# Replacements in a minibinder against ciliary neurotrophic factor

The target is ciliary neurotrophic factor from Elapinae.

Target sequence: LYNGHKHLGIQQVSISYCQLEFCDMERCFNQIRAGLQTYSSYLSHIHQILTDYADHVHLIQKDISSLYHNIQQQMEESLLTIVEYPPAESEPTFVGVHRKIGSYLVLDKLQLFMKGIFQALSHCTKQRESMENSH

Starting binder sequence: DEEEEDEFIKMLEELMKEIEELLEVQEEELEKFLKKAKKKKKKKDDDDDDDEEEEAIIDEIIKLILKLIKKVLKFVLRLVFYTFFRPRKKIQ

Structure prediction before any mutation:
């Protein structure tokens, strides 16, 4: 499965604005929201594939929705501009071919994305505190 | 308040360490799956028991990554709540 992710149409999600030396929180949060929407769409397909784990997948979908809305609420309270990115162009093609392995590959990318969000928000929070203390 | 944020950051670092430990377990199970797939390619497939064992390993790998995702999600939700919904200074 050398290029399995490319052949399955799994979109690469970026949070590059969260990783700048000086975080762009507005663009960072919009990137995170876009990634959450992408994976929510992929999880709908995985829910149909991993029937033995459907309840577990559903709980993850609910937590992703909660995270999405919590970030949007914080952006609105902070008067940040919300940008709606276009929906994913197409559904993943892994449906019907190596369905469990394809589902795992998507879940692996999701966990990397979530770890990336965790690291990015920690970085941006530490940076904001440093700037406030210097004034 | 600075003490509360230091305590929160330490909690986040401990969580990341726990996530990395679960990732190591996930990588070990994946390695077991790949080793079995390589061994089966070398032998001809006349044994249905090997197919069931491979399916069980795949199911175990999926179970572990779902557990990992659920744990990371819960902690990311806590991070967002702590950072943005607690009593705060104005954000500029």
């Amino acid at each position: 499965l050398y290029n399995g992710h490319k052949h399955l149409g799994i979109q690469q999600v970026s949070i590059s604005y969260c990783q700048l030396e000086f975080c762009d929180m507005e663009r960072c949060f919009n990137q995170i929201r876009a990634g959450l929407q992408t994976y929510s769409s992929y999880l709908s397909h995985i829910h149909q594939i991993l029937t033995d784990y459907a309840d577990h997948v559903h709980l993850i979908q609910k937590d992703i929705s909660s995270l999405y809305h919590n970030i949007q609420q914080q952006m609105e309270e902070s008067l940040l501009t919300i940008v709606e990115y276009p929906p994913a162009e197409s559904e993943p093609t892994f449906v019907g071919v190596h369905r469990k392995i394809g589902s795992y590959l998507v879940l692996d990318k999701l966990q990397l994305f979530m770890k990336g969000i965790f690291q990015a928000l920690s970085h941006c929070t530490k940076q904001r505190e440093s700037m406030e203390n210097s004034h | 308040d600075e003490e509360e944020e230091d305590e929160f950051i330490k909690m986040l670092e401990e969580l990341m360490k726990e996530i990395e430990e679960l990732l190591e377990v996930q990588e070990e199970e994946l390695e077991k799956f790949l080793k079995k797939a390589k061994k089966k390619k070398k032998k001809k497939d006349d044994d249905d028991d090997d197919d069931e064992e491979e399916e069980a390993i795949i199911d175990e790998i999926i179970k572990l990554i779902l557990k990992l995702i659920k744990k990371v999600l819960k902690f990311v939700l806590r991070l967002v709540f702590y950072t943005f919904f607690r009593p705060r200074k104005k954000i500029q």

All structures and binding changes described here are computed predictions, not laboratory measurements.

## K74Y and I91V

Both positions lie in the binder's second helix, where Lys74 forms a salt bridge with target Asp63 and Ile91 has no steady partner. The mutant shows unchanged predicted binding relative to the incumbent, initially the starting design, and is not retained. Neither new residue makes a lasting contact, suggesting that this salt bridge is dispensable.

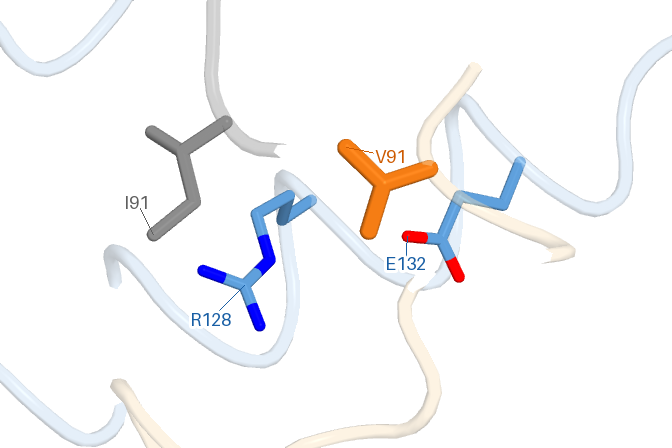
I91V near target Arg128 and Glu132, with the old binder laid onto the new pose (old side chain gray, new orange, target residues blue). In every panel, a dashed line is a polar contact in that particular model; the text follows the consensus of the predictions, so the two can differ.

## L73F

Leu73, in the second helix, packs against target Ile60, Asp63, Ile64 and Met114. The predicted outcome for target engagement is essentially no change, and the incumbent stays. Phe73 keeps Asp63 and Met114 but trades both isoleucines for Leu67, apparently exchanging one hydrophobic contact surface for another.

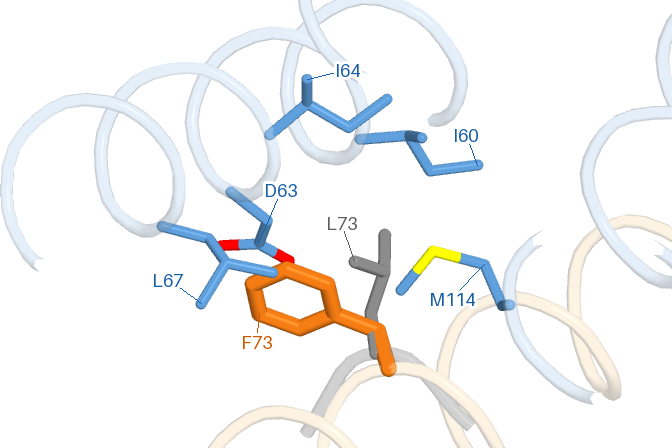
L73F with target Ile60, Asp63, Ile64, Leu67 and Met114.

## E55L and F85L

In the second helix, Glu55 pairs with target Lys100, while Phe85 rests on target Asn70 and Gln73. With both replacements, the modelled complex appears less stable than the incumbent's, and the mutant is discarded. Neither leucine holds a steady contact. Loss of the charge pair is a plausible cause, but it cannot be separated from loss of the ring.

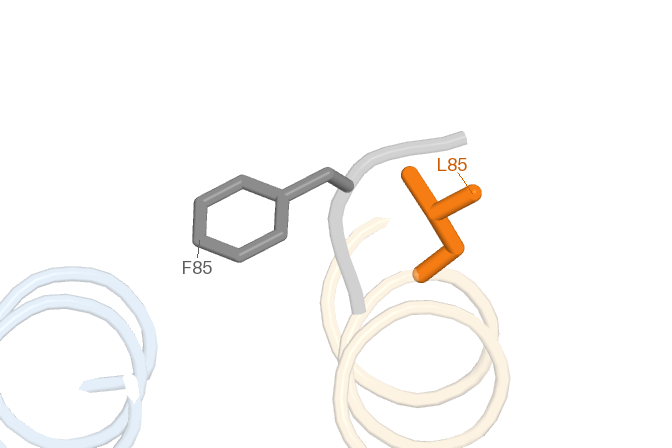
F85L, with the old binder laid onto the new pose and no target residue close enough to draw.

## M16F and L66P

First-helix Met16 contacts target Lys115 and Phe118; second-helix Leu66 contacts target Tyr53 and Leu107. The pair is predicted to weaken the interface severely and is rejected. The mutant cannot be placed on the target with confidence. Proline lacks a backbone amide hydrogen and probably disrupts the main binding helix, although the bulkier Phe16 may contribute.

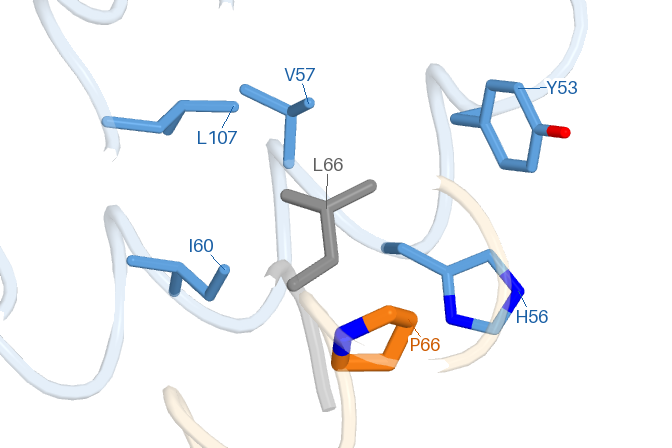
L66P laid onto the earlier design's pose, with target Tyr53, His56, Val57, Ile60 and Leu107.

## L66M and K90R

Leu66 lies against target Tyr53 and Leu107, and Lys90, at the end of the same helix, only grazes target Glu132. Set against the incumbent, the mutant is a roughly equivalent binder in prediction and is not kept. Met66 adds target His56 and Ile60 to its partners, while Arg90 has none. A flexible, helix-compatible hydrophobe seems acceptable at 66.

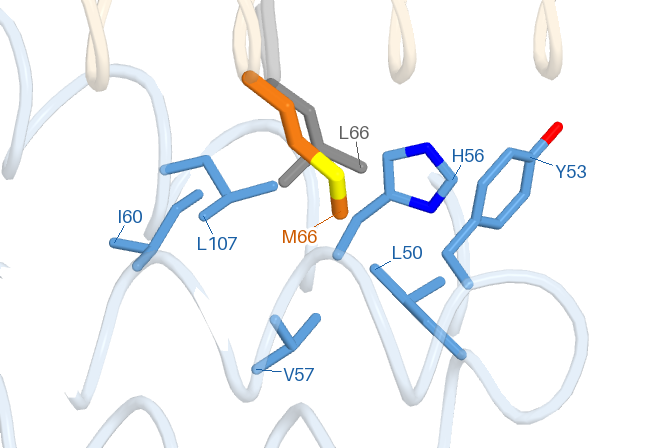
L66M with target Leu50, Tyr53, His56, Val57, Ile60 and Leu107.

## K63H

This replacement alters second-helix Lys63, which leans on target Tyr53. The binder's computed hold is neither tighter nor looser, so the incumbent remains. His63 meets the same tyrosine, implying that this contact needs no full positive charge.

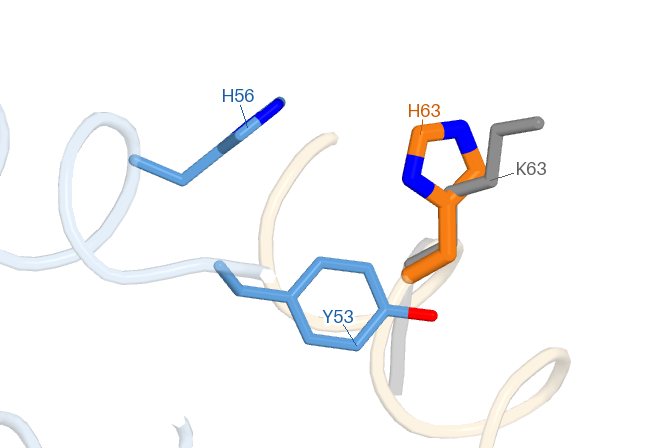
K63H with target Tyr53 and His56.

## L12A and L73V

First-helix Leu12 touches target Phe118, and Leu73 touches target Ile60, Asp63, Ile64 and Met114. The mutant shows about the same predicted binding and is set aside. Ala12 scarcely reaches Phe118, and Val73 retains only Asp63 and Met114. Neighbouring hydrophobic residues may provide enough packing to tolerate both smaller side chains.

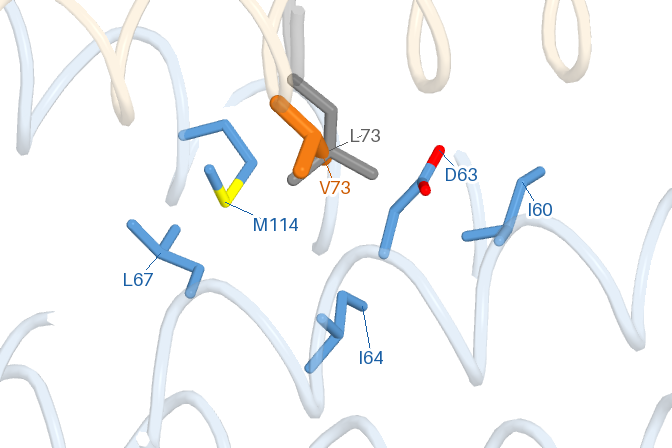
L73V with target Ile60, Asp63, Ile64, Leu67 and Met114.

## K74A and F85L

Lys74 bridges to target Asp63, and Phe85 contacts target Asn70 and Gln73. No appreciable change in engagement is predicted, and the incumbent stands. Ala74 makes no steady contact, but binder Lys70 takes over the bridge. Leu85 here packs on target Asn70, Gln73 and Gln74. Its tolerance points toward E55L as the source of the earlier loss, without proving it.

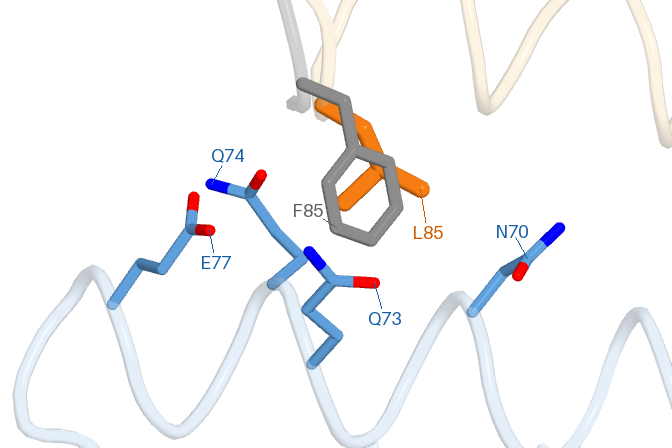
F85L with target Asn70, Gln73, Gln74 and Glu77.

## L30H

Leu30, in the first helix, makes only glancing contact with target Tyr104. Carrying L30H, the modelled complex appears as stable as the incumbent's, and the replacement is dropped. His30 packs on the tyrosine and hydrogen-bonds to it. The cost of desolvating both polar groups may cancel the benefit.

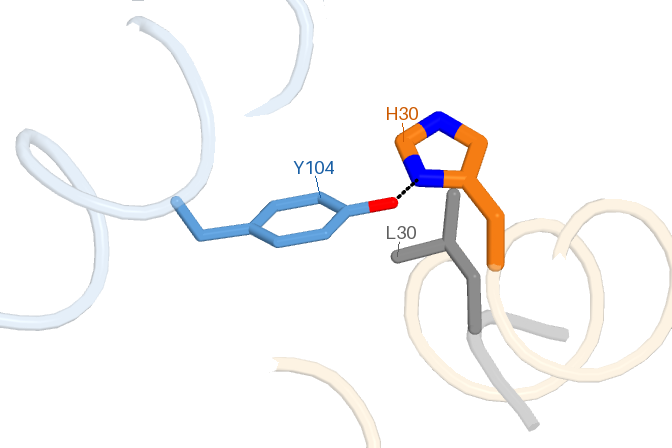
L30H with target Tyr104.

## V80M and P87I

Late in the second helix, Val80 contacts target Leu67, while Pro87 has no regular partner. Together the replacements are predicted to strengthen the interface, and this mutant becomes the incumbent. Met80 spans target Leu67, Asn70 and Ile71, and Ile87 reaches target Met25. Wider hydrophobic packing and removal of a helix-distorting proline could each help; neither replacement is tested alone.

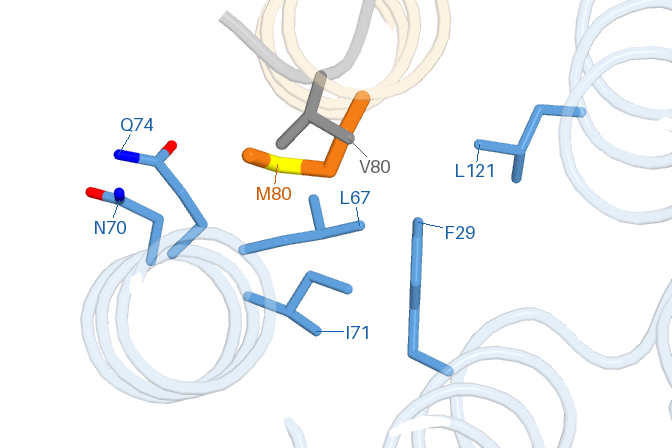
V80M with target Phe29, Leu67, Asn70, Ile71, Gln74 and Leu121.

## E27K and I65E

First-helix Glu27 sits near the like-charged target Asp108, and second-helix Ile65 packs on target Tyr104, Leu107 and Asp108. The mutant is a predicted equal of the new incumbent and is not adopted. Lys27 has no steady contact. Glu65 keeps Tyr104 and Leu107 and hydrogen-bonds to the Asp108 backbone, but brings its own negative charge close. One repulsion may simply replace another.

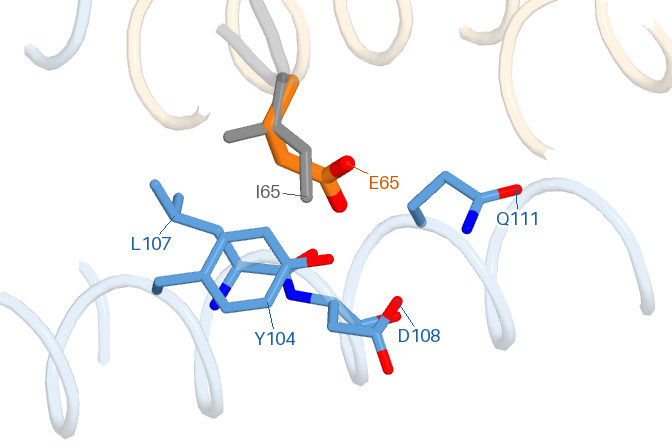
I65E with target Tyr104, Leu107, Asp108 and Gln111.

## I65L and K90M

Ile65 contacts target Tyr104, Leu107 and Asp108; Lys90 now hydrogen-bonds to the backbone of target Arg128, close to its positive charge. The predicted hold is effectively unaltered, leaving the incumbent in place. Leu65 adds target Gln111, and Met90 packs on target Arg128 and Glu132. Relief of repulsion at 90 may be offset by the lost hydrogen bond.

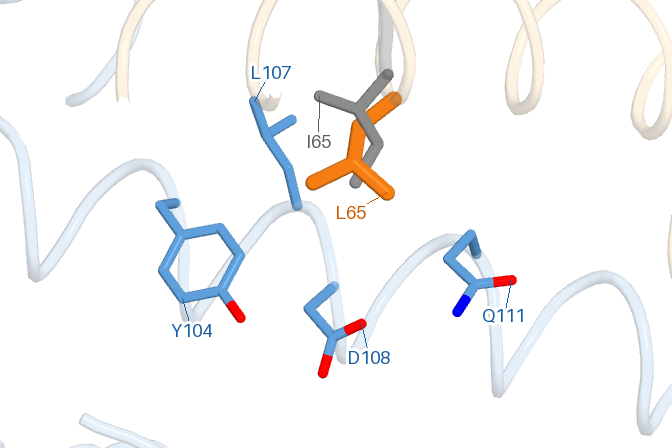
I65L with target Tyr104, Leu107, Asp108 and Gln111.

## D59S and L73V

Second-helix Asp59 packs on target Tyr53, makes a backbone hydrogen bond with it, and pairs with target Lys100. Leu73 now contacts target Ile64 and Met114. The mutant shows comparable computed binding and is not carried forward. Ser59 preserves both Tyr53 interactions but loses the salt bridge, and Val73 touches Asp63 and Met114. The charge at 59 therefore seems expendable.

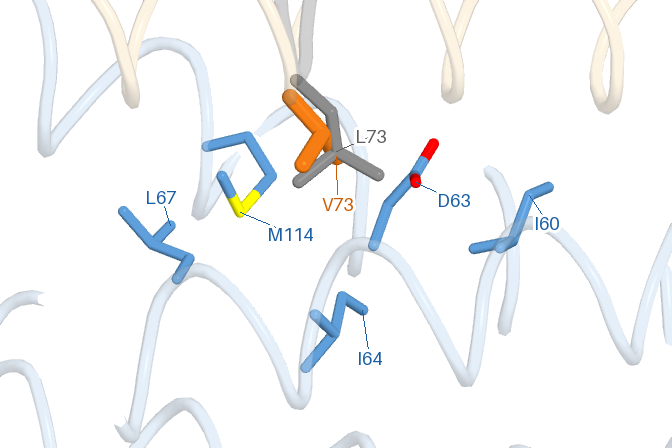
L73V with target Ile60, Asp63, Ile64, Leu67 and Met114.

## F81W and K90R

Second-helix Phe81 rests on target Asn70 and Gln74, and Lys90 bonds to the target Arg128 backbone. The predicted outcome for engagement is neutral, and the incumbent is kept. Trp81 retains only Gln74. Arg90 touches target Met131 but remains near the like-charged Arg128. Extra bulk appears to offer little at these largely polar sites.

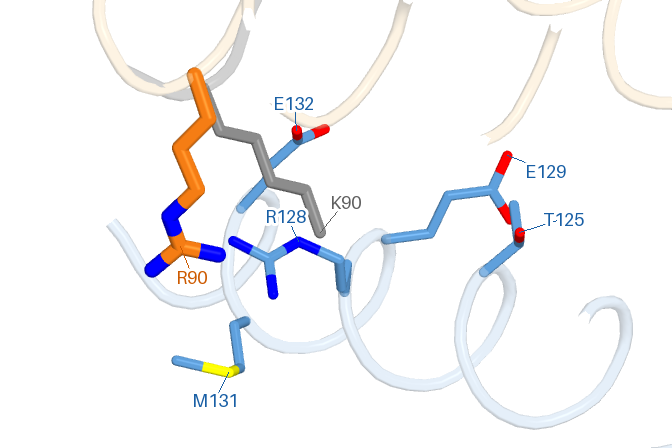
K90R with target Thr125, Arg128, Glu129, Met131 and Glu132.

## I62L and F81L

Second-helix Ile62 packs against target Leu50, Tyr53 and Lys100, and Phe81 against target Asn70 and Gln74. With both replaced, the modelled complex appears about equally stable, so neither leucine is kept. Leu62 adds target Tyr104, while Leu81 keeps only Gln74. Position 62 seems to accept either isomer, and 81 seems not to require a ring.

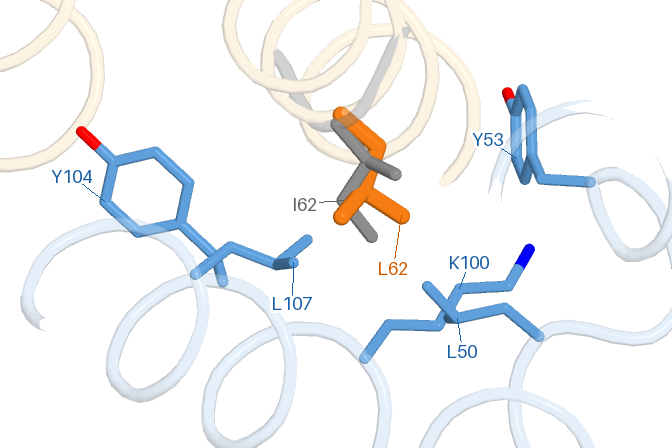
I62L with target Leu50, Tyr53, Lys100, Tyr104 and Leu107.

## E27I

Glu27 places a first-helix carboxylate near that of target Asp108. Its replacement is predicted to strengthen the interface, and the mutant becomes the incumbent. Ile27 makes no steady target contact, so relief of repulsion is the likely explanation. Lys27 also removed this charge, but its companion Glu65 may have masked any benefit. The first helix also changes its contacts, with Ile9 gaining target Thr125 and Lys126, and Glu13 gaining target Phe118.

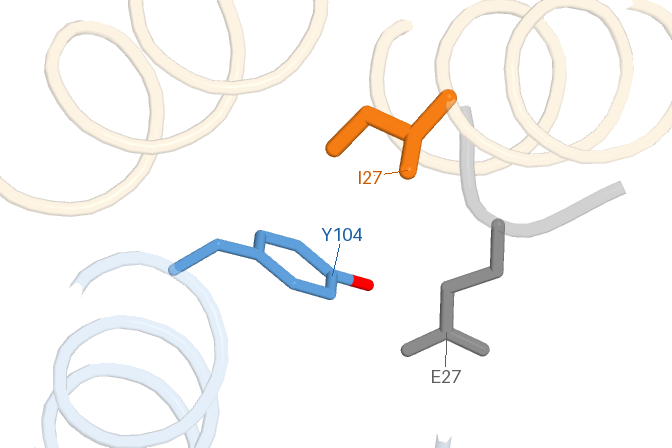
E27I near target Tyr104, with the old binder laid onto the new pose.

## V72I and L77I

Midway along the second helix, Val72 contacts target Met114 and Lys115, and Leu77 contacts target Leu67. Against the incumbent, the mutant is predicted to be an equivalent binder and is passed over. Both isoleucines keep the same partners, consistent with a surface that tolerates similar aliphatic shapes.

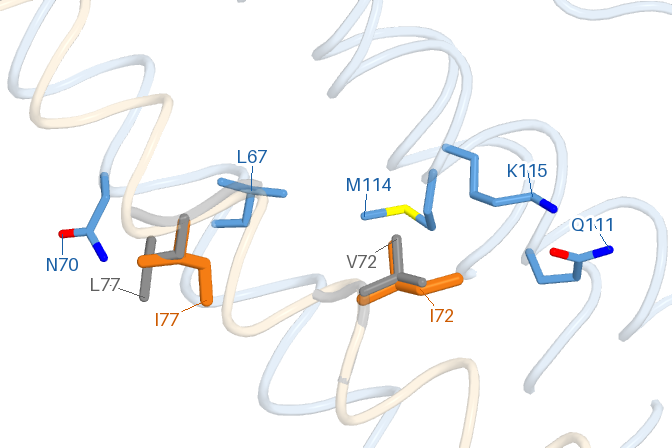
V72I and L77I with target Leu67, Asn70, Gln111, Met114 and Lys115.

## R86Y

Arg86, near the end of the second helix, packs on target Glu129 and forms salt bridges with both Glu129 and Glu132. The replacement loosens the predicted hold and is rejected. Tyr86 packs on target Arg128 and Glu129 and hydrogen-bonds to Glu132, but a neutral phenol probably cannot substitute for a cation between two carboxylates.

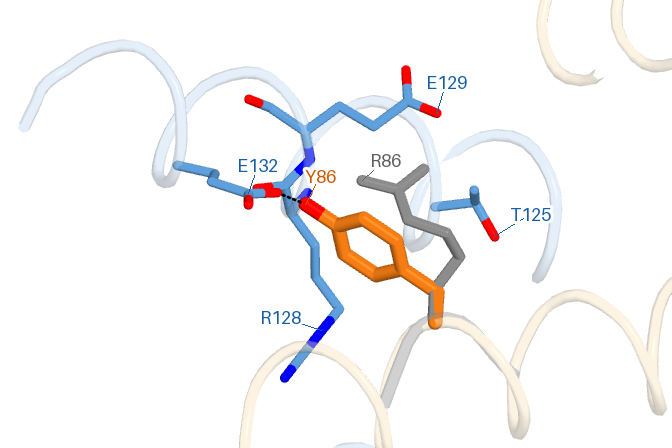
R86Y with target Thr125, Arg128, Glu129 and Glu132.

## The final design and what the target favors

The best design carries E27I, V80M and P87I. Its interface is modelled with confidence, and its predicted binding is far better than that of the start.

Final binder sequence: DEEEEDEFIKMLEELMKEIEELLEVQIEELEKFLKKAKKKKKKKDDDDDDDEEEEAIIDEIIKLILKLIKKVLKFVLRLMFYTFFRIRKKIQ

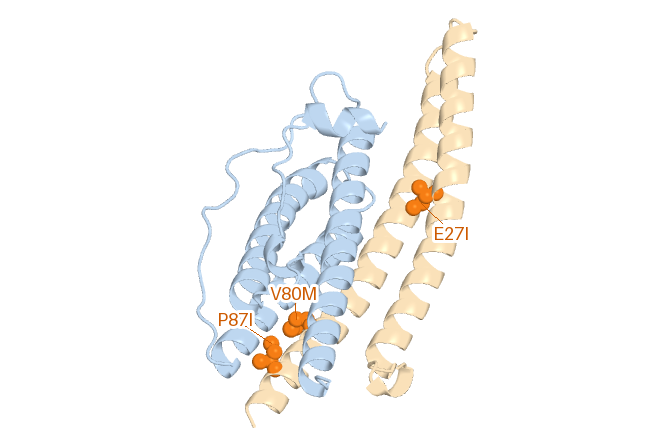
The final complex, with the target pale blue, the binder pale orange and side chains that differ from the start as orange spheres.

The predictions favor a continuous second helix with a hydrophobic face. Binder positions 62, 65, 66 and 69 cover the target region around Tyr53, Ile60, Tyr104 and Leu107. Positions 72, 73, 76, 77 and 79 cover Ile64, Leu67, Met114 and Phe118, and first-helix Leu12 and Met16 also meet Phe118. Medium-sized nonpolar side chains suit this face, and conservative exchanges among them bring little. Farther along, the favored combination is Met80, reaching target Leu67 and Ile71, with isoleucine instead of proline at 87, although Ile87 has no steady contact in the final model.

Around this core, the predictions favor complementary charge: arginine at 86 for target Glu129 and Glu132 and, less certainly, glutamate at 55 for target Lys100. The charges at binder positions 59, 63 and 74 appear optional. They disfavor an acid at 27 near target Asp108, loss of the cation at 86 and, most likely, proline within the binding helix.